Mutating a nanobody against a Vibrio lipoprotein

The target was a lipoprotein from Vibrio: MKKIQRSVLALSLLGLIAGCQLTASEPLQPTANQDIIESAKNELDGIEELEVSDEGVITFTQRLRTPGTYWIPARIKELSYDISCVQLSYFIDRGMVVKSAFLGARGRVEYYDMERCMKDTPFQ

The starting nanobody, numbered sequentially along its chain, was: QLQLVESGGGLVQAGGSMRLSCAASGTTDQYWMGWHRQAPGKQRELVAKILKRFPYYDDSVKGRFTISRDNTKNTVYLQMNSLKVEDTAVYYCAAESLEGPSPSYWGQGTQVTVSS

Every structure and binding outcome here was a computed prediction, and nothing was measured.

The first round changed the nanobody's E to L at position 96, in CDR3, and was expected to make little difference. The glutamate had only grazed the target's R75, whereas leucine rested against it. That closer contact brought no evident benefit, so the starting design remained the current lead.

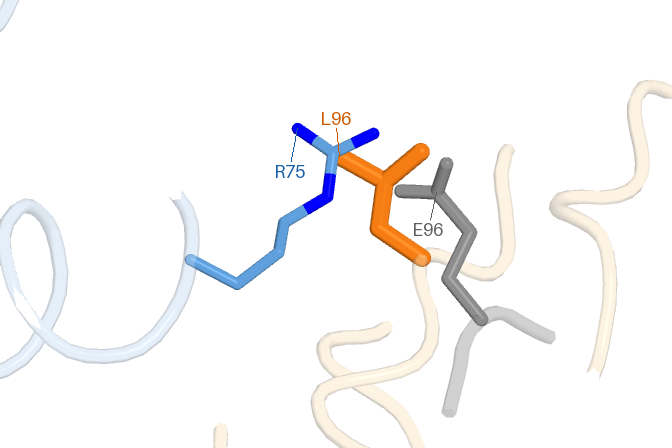
E to L at position 96 beside target R75, with the old side chain gray, the new one orange and the target's residues blue. In every panel, a dashed line is a polar contact in that particular model; the discussion ignores those that don't recur across predictions.

Round two combined Q to D at position 30, in CDR1, with L to V at position 98, in CDR3, and the pair was expected to hurt. Q30 had touched the target's R65, while L98 had nestled among target W71, R75 and L79 and hydrogen bonded to I72, backbone to backbone. The variant could not be placed reliably, and either shorter side chain might have been responsible.

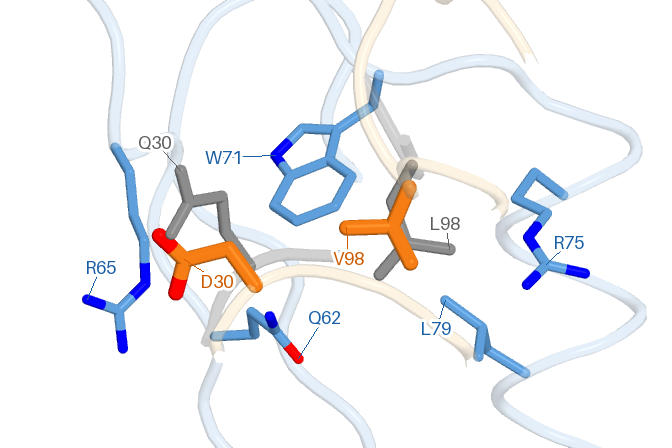
Q to D at position 30 and L to V at position 98, with target Q62, R65, W71, R75 and L79.

Next came P to R at position 101, in CDR3, which was expected to give a weaker binder. Proline had lain against the target's Y70, and with arginine the binding arrangement became uncertain. Perhaps the rigid proline ring had also helped shape the loop.

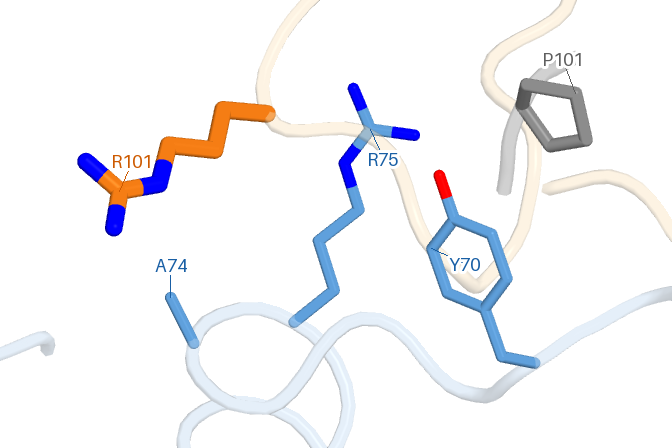
P to R at position 101, overlaid on the earlier pose, with target Y70, A74 and R75.

In round four, L to H at position 98 was expected to hurt. No dependable structure of the complex emerged, but a polar histidine plausibly suited the greasy patch around target W71 and L79 less well than leucine. The starting design was still the current lead.

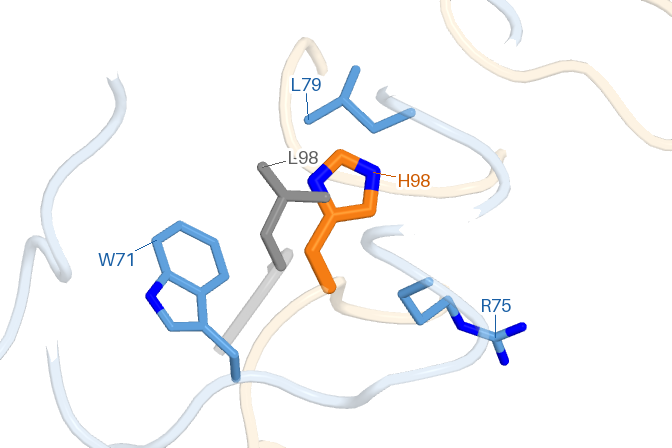
L to H at position 98, with target W71, R75 and L79.

Round five made two mutations in CDR2, L to F at position 51 and Y to F at position 56. The result was expected to be a much stronger binder and became the current lead. F51 kept leucine's contact with target L79 and also reached Q62. Where Y56 had only brushed the target's D82, F56 lay along its helix against D82, I83, V86 and Q87.

Nearby, the nanobody's K49 gained a salt bridge to target D82, and its R53 and F54 met target I47. The whole loop seemed to fit more snugly, although this round could not divide the credit between the mutations.

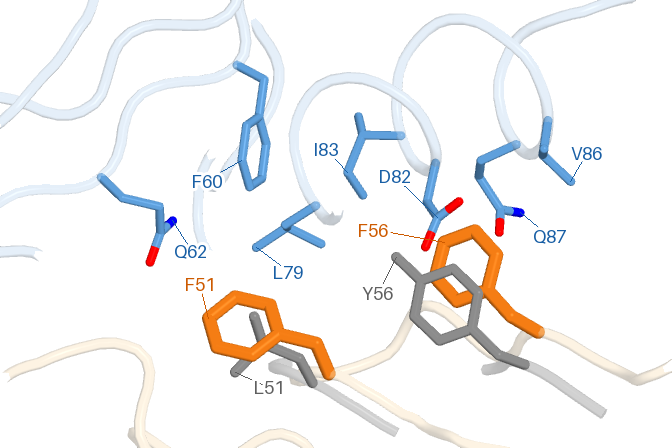
L to F at position 51 and Y to F at position 56, with target F60, Q62, L79, D82, I83, V86 and Q87.

Changing G to H at position 100, in CDR3, was expected to weaken binding. Histidine kept the backbone hydrogen bond to target Y70, added another hydrogen bond to it, and leaned on Y70 and I72. However, the nanobody's P101 came away from Y70, and its F54 from target E49. The new contacts apparently did not repay those losses.

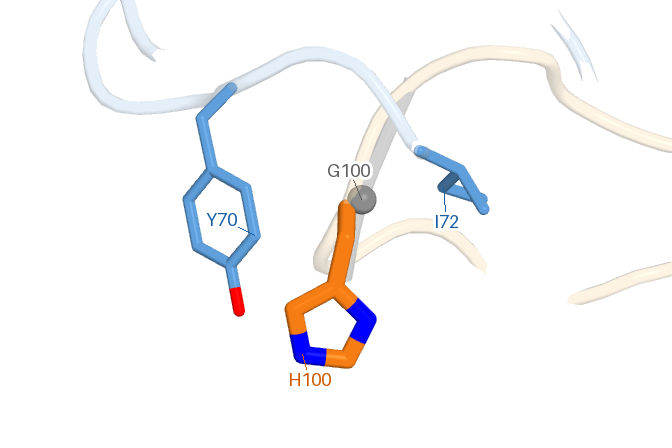
G to H at position 100, with target Y70 and I72.

Round seven tried G to Y at position 100, and this was also expected to hurt. Tyrosine preserved the backbone bond and touched target Y70 and I72, but the nanobody's P101 shifted from Y70 to T69. Both bulky replacements thus seemed to crowd the neighbouring proline off its partner, and glycine stayed.

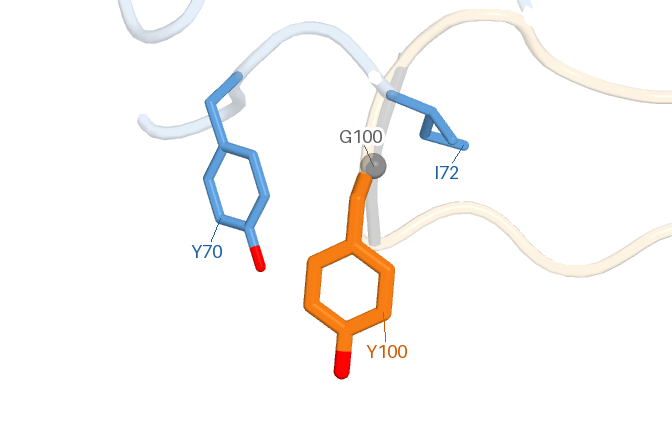
G to Y at position 100, with target Y70 and I72.

With K to Q at position 52, in CDR2, predicted binding was about the same. Lysine had touched target E49 while sitting near the like charge of target R65. Glutamine kept the contact, removed that charge and hydrogen bonded to target Q62. The tidier chemistry did not translate into a gain, and it was not carried forward.

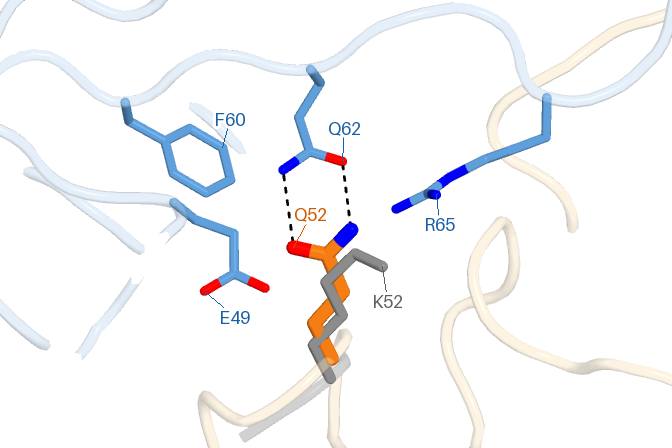
K to Q at position 52, with target E49, F60, Q62 and R65.

Round nine changed F to S at position 51, giving what was expected to be a far weaker binder. The ring's packing against target Q62 and L79 gave way to a hydrogen bond with E49. Although the nanobody's W32 picked up target F60 and Q62, its K49 lost the salt bridges to E78 and D82, and its F54 left E49. A large hydrophobic residue at 51 probably kept the surrounding interface seated.

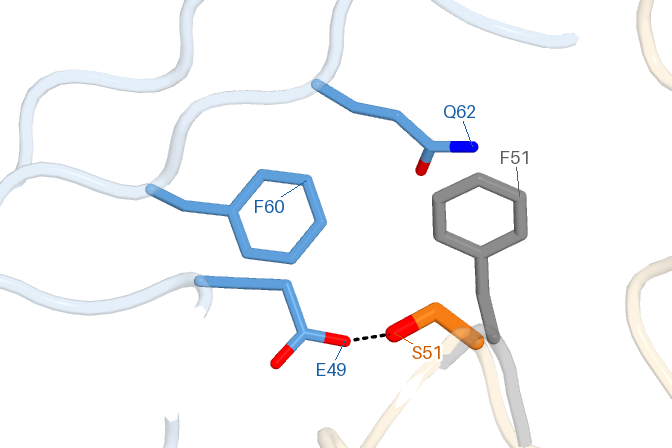
F to S at position 51, with the old binder overlaid on the new pose beside target E49, F60 and Q62.

Round ten paired E to S at position 99 with P to M at position 101, both in CDR3, and was expected to hurt badly. E99 had lain against target L64 and W71 and hydrogen bonded to T69 and the backbone of R65. The short serine retained only W71, while methionine found no lasting partner in place of target Y70. The nanobody's F54 also lost target I47 and E49, and new hydrogen bonds from its Q30 evidently could not compensate. Neither mutation could be blamed alone.

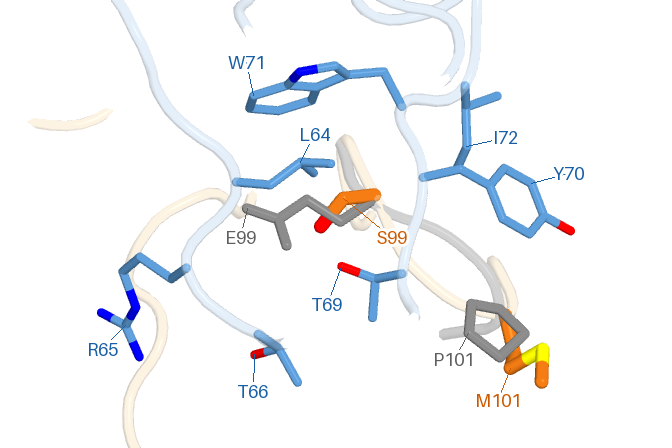
E to S at position 99 and P to M at position 101, with target L64, R65, T69, Y70 and W71.

The next mutation, S to D at position 104 in CDR3, was expected to help. Serine's hydrogen bond to target R75 became a salt bridge, and the nanobody's F56 gained contact with target L79. A negative charge facing the arginine was the likely reason, and D104 joined F51 and F56 in the current lead.

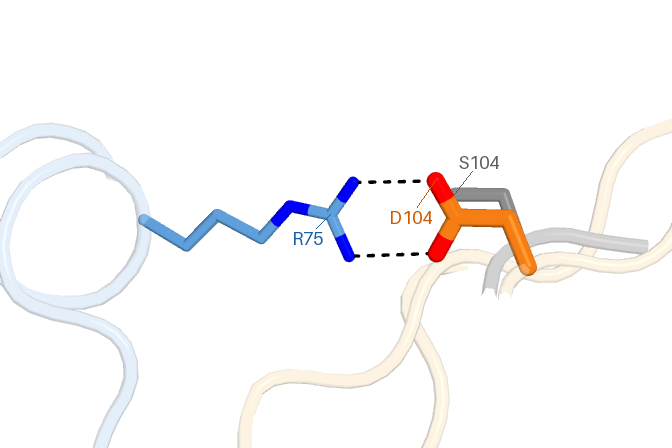
S to D at position 104, with target R75.

In round twelve, F to W at position 56 was expected to leave binding much as it was. Phenylalanine had contacted target L79, D82 and Q87, whereas tryptophan merely skimmed D82. The contacts did not explain why this cost so little, and F56 was retained.

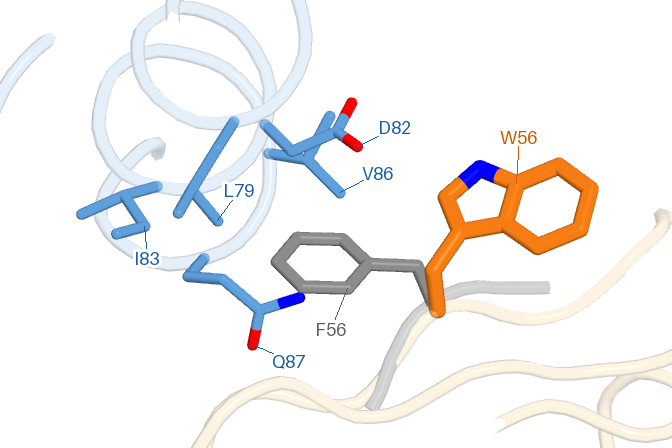
F to W at position 56, with target L79, D82, I83, V86 and Q87.

A change from P to I at position 101 was expected to produce a much weaker binder. Proline had rested on target Y70, but the isoleucine variant had no trustworthy placement. Since a hydrophobic replacement fared poorly, as the charged one had, proline's particular shape and backbone constraint probably mattered.

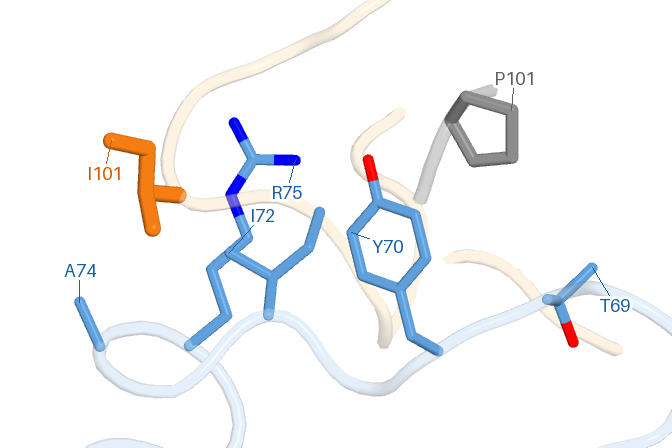
P to I at position 101, overlaid on the earlier pose, with target T69, Y70, I72, A74 and R75.

Round fourteen, E to Y at position 96, was expected neither to help nor to hurt. By then E96 formed a salt bridge with target R75. Tyrosine lay against that arginine instead, and the nanobody's F56 slipped off target L79. Taken with the earlier leucine, this suggested a tolerant position, and the current lead stood.

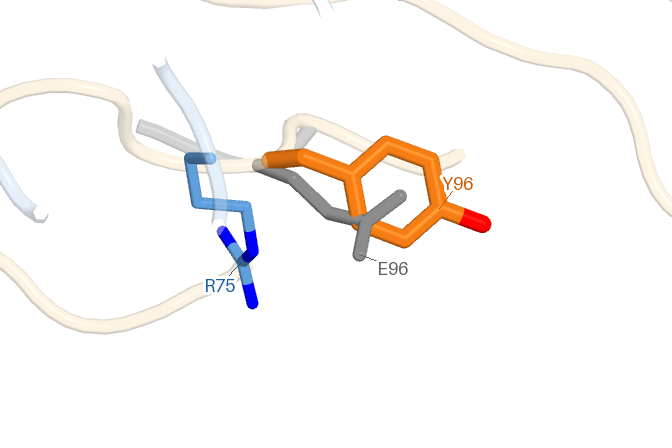
E to Y at position 96, with target R75.

Then came F to N at position 54, in CDR2, which was expected to hurt severely. The phenylalanine had spanned target E49, F60, I83 and Q87. The variant's position on the target was too uncertain to interpret, but a small polar amide was unlikely to cover that partly hydrophobic surface.

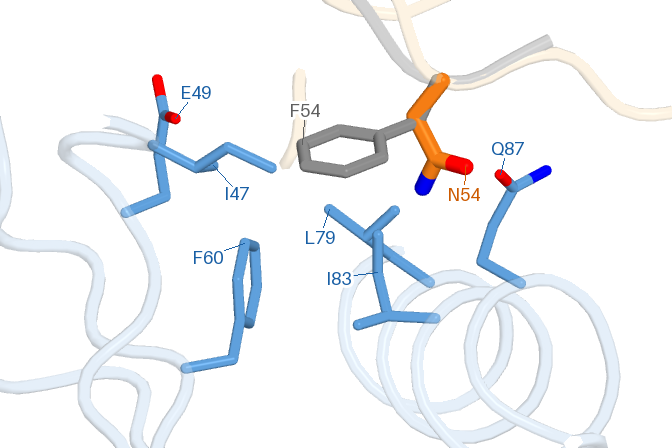
F to N at position 54, overlaid on the earlier pose, with target I47, E49, F60, L79, I83 and Q87.

For P to A at position 55, also in CDR2, no real change in binding was expected. The hydrogen bond to target Q87 came from the nanobody's backbone, so alanine could supply it too. F56 lost its touch on target L79 at no apparent cost, and the current lead kept its proline.

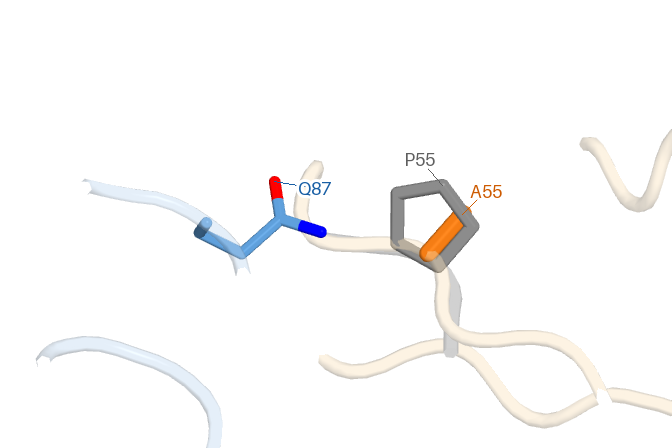
P to A at position 55, with target Q87.

Round seventeen changed W to Y at position 32, in CDR1, and the variant was expected to be a stronger binder. Tryptophan had touched only target L79. Tyrosine settled against R75, E78 and L79 and hydrogen bonded to D82 and the backbone of L79, so a slimmer ring with a hydroxyl seemed to suit this helix. Elsewhere, the nanobody's E96 pressed against R75, while its P55 lost the bond to Q87 and its F56 left L79. This variant became the current lead.

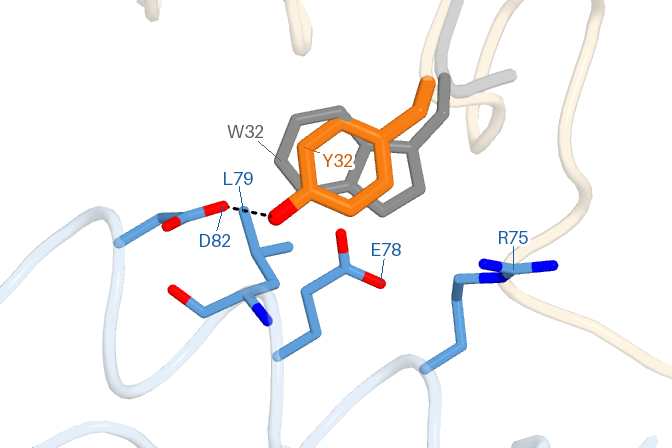
W to Y at position 32, with target R75, E78, L79 and D82.

Round eighteen changed F to Y at position 56, and was expected to hurt. Phenylalanine had contacted target D82, V86 and Q87, but tyrosine held only V86, although the nanobody's P55 regained its bond to Q87. This isolated one of the mutations from round five and suggested that, at least in this background, the hydroxyl was poorly accommodated. F56 stayed.

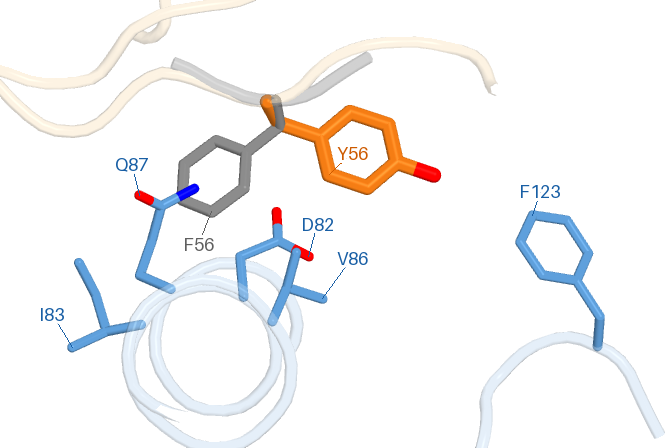
F to Y at position 56, with target D82, I83, V86, Q87 and F123.

The best design overall came from round seventeen and carried Y32, F51, F56 and D104. It was expected to be a far stronger binder than the start, and its modelled interface was a confident one. Its sequence was: QLQLVESGGGLVQAGGSMRLSCAASGTTDQYYMGWHRQAPGKQRELVAKIFKRFPFYDDSVKGRFTISRDNTKNTVYLQMNSLKVEDTAVYYCAAESLEGPSPDYWGQGTQVTVSS

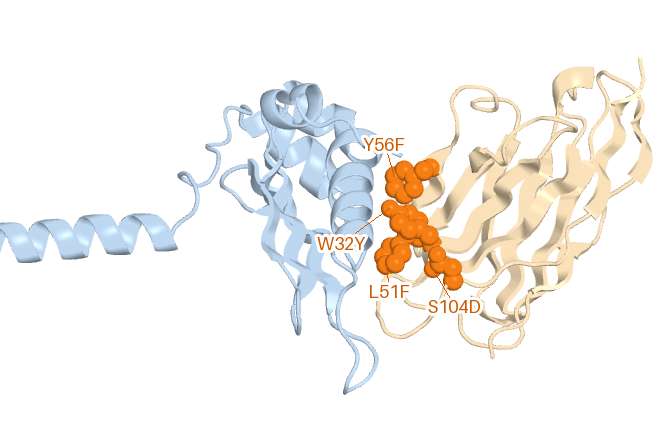
The whole final complex, with the target pale blue, the nanobody pale orange and the side chains that differ from the start as orange spheres.

Taken together, the predictions favored aromatic rings at nanobody positions 51, 54 and 56, covering the target from I47 and F60 across to the helical surface between L79 and Q87. Phenylalanine served at each, with tryptophan tolerated at 56. They also favored a hydrogen-bonding tyrosine at 32 and complementary charges, with the nanobody's K49 facing target E78 and D82 and its D104 facing target R75. In CDR3, the preferred stretch along the target's loop was a hydrophobic L98, a long, hydrogen-bonding E99, a tiny G100 and a rigid P101, although E99 was never changed alone.

Nanobody positions 52, 55 and 96 tolerated the replacements tried. What the predictions argued against were small polar residues at 51 or 54, tyrosine at 56, histidine at 98, bulky rings at 100 and giving up the proline at 101.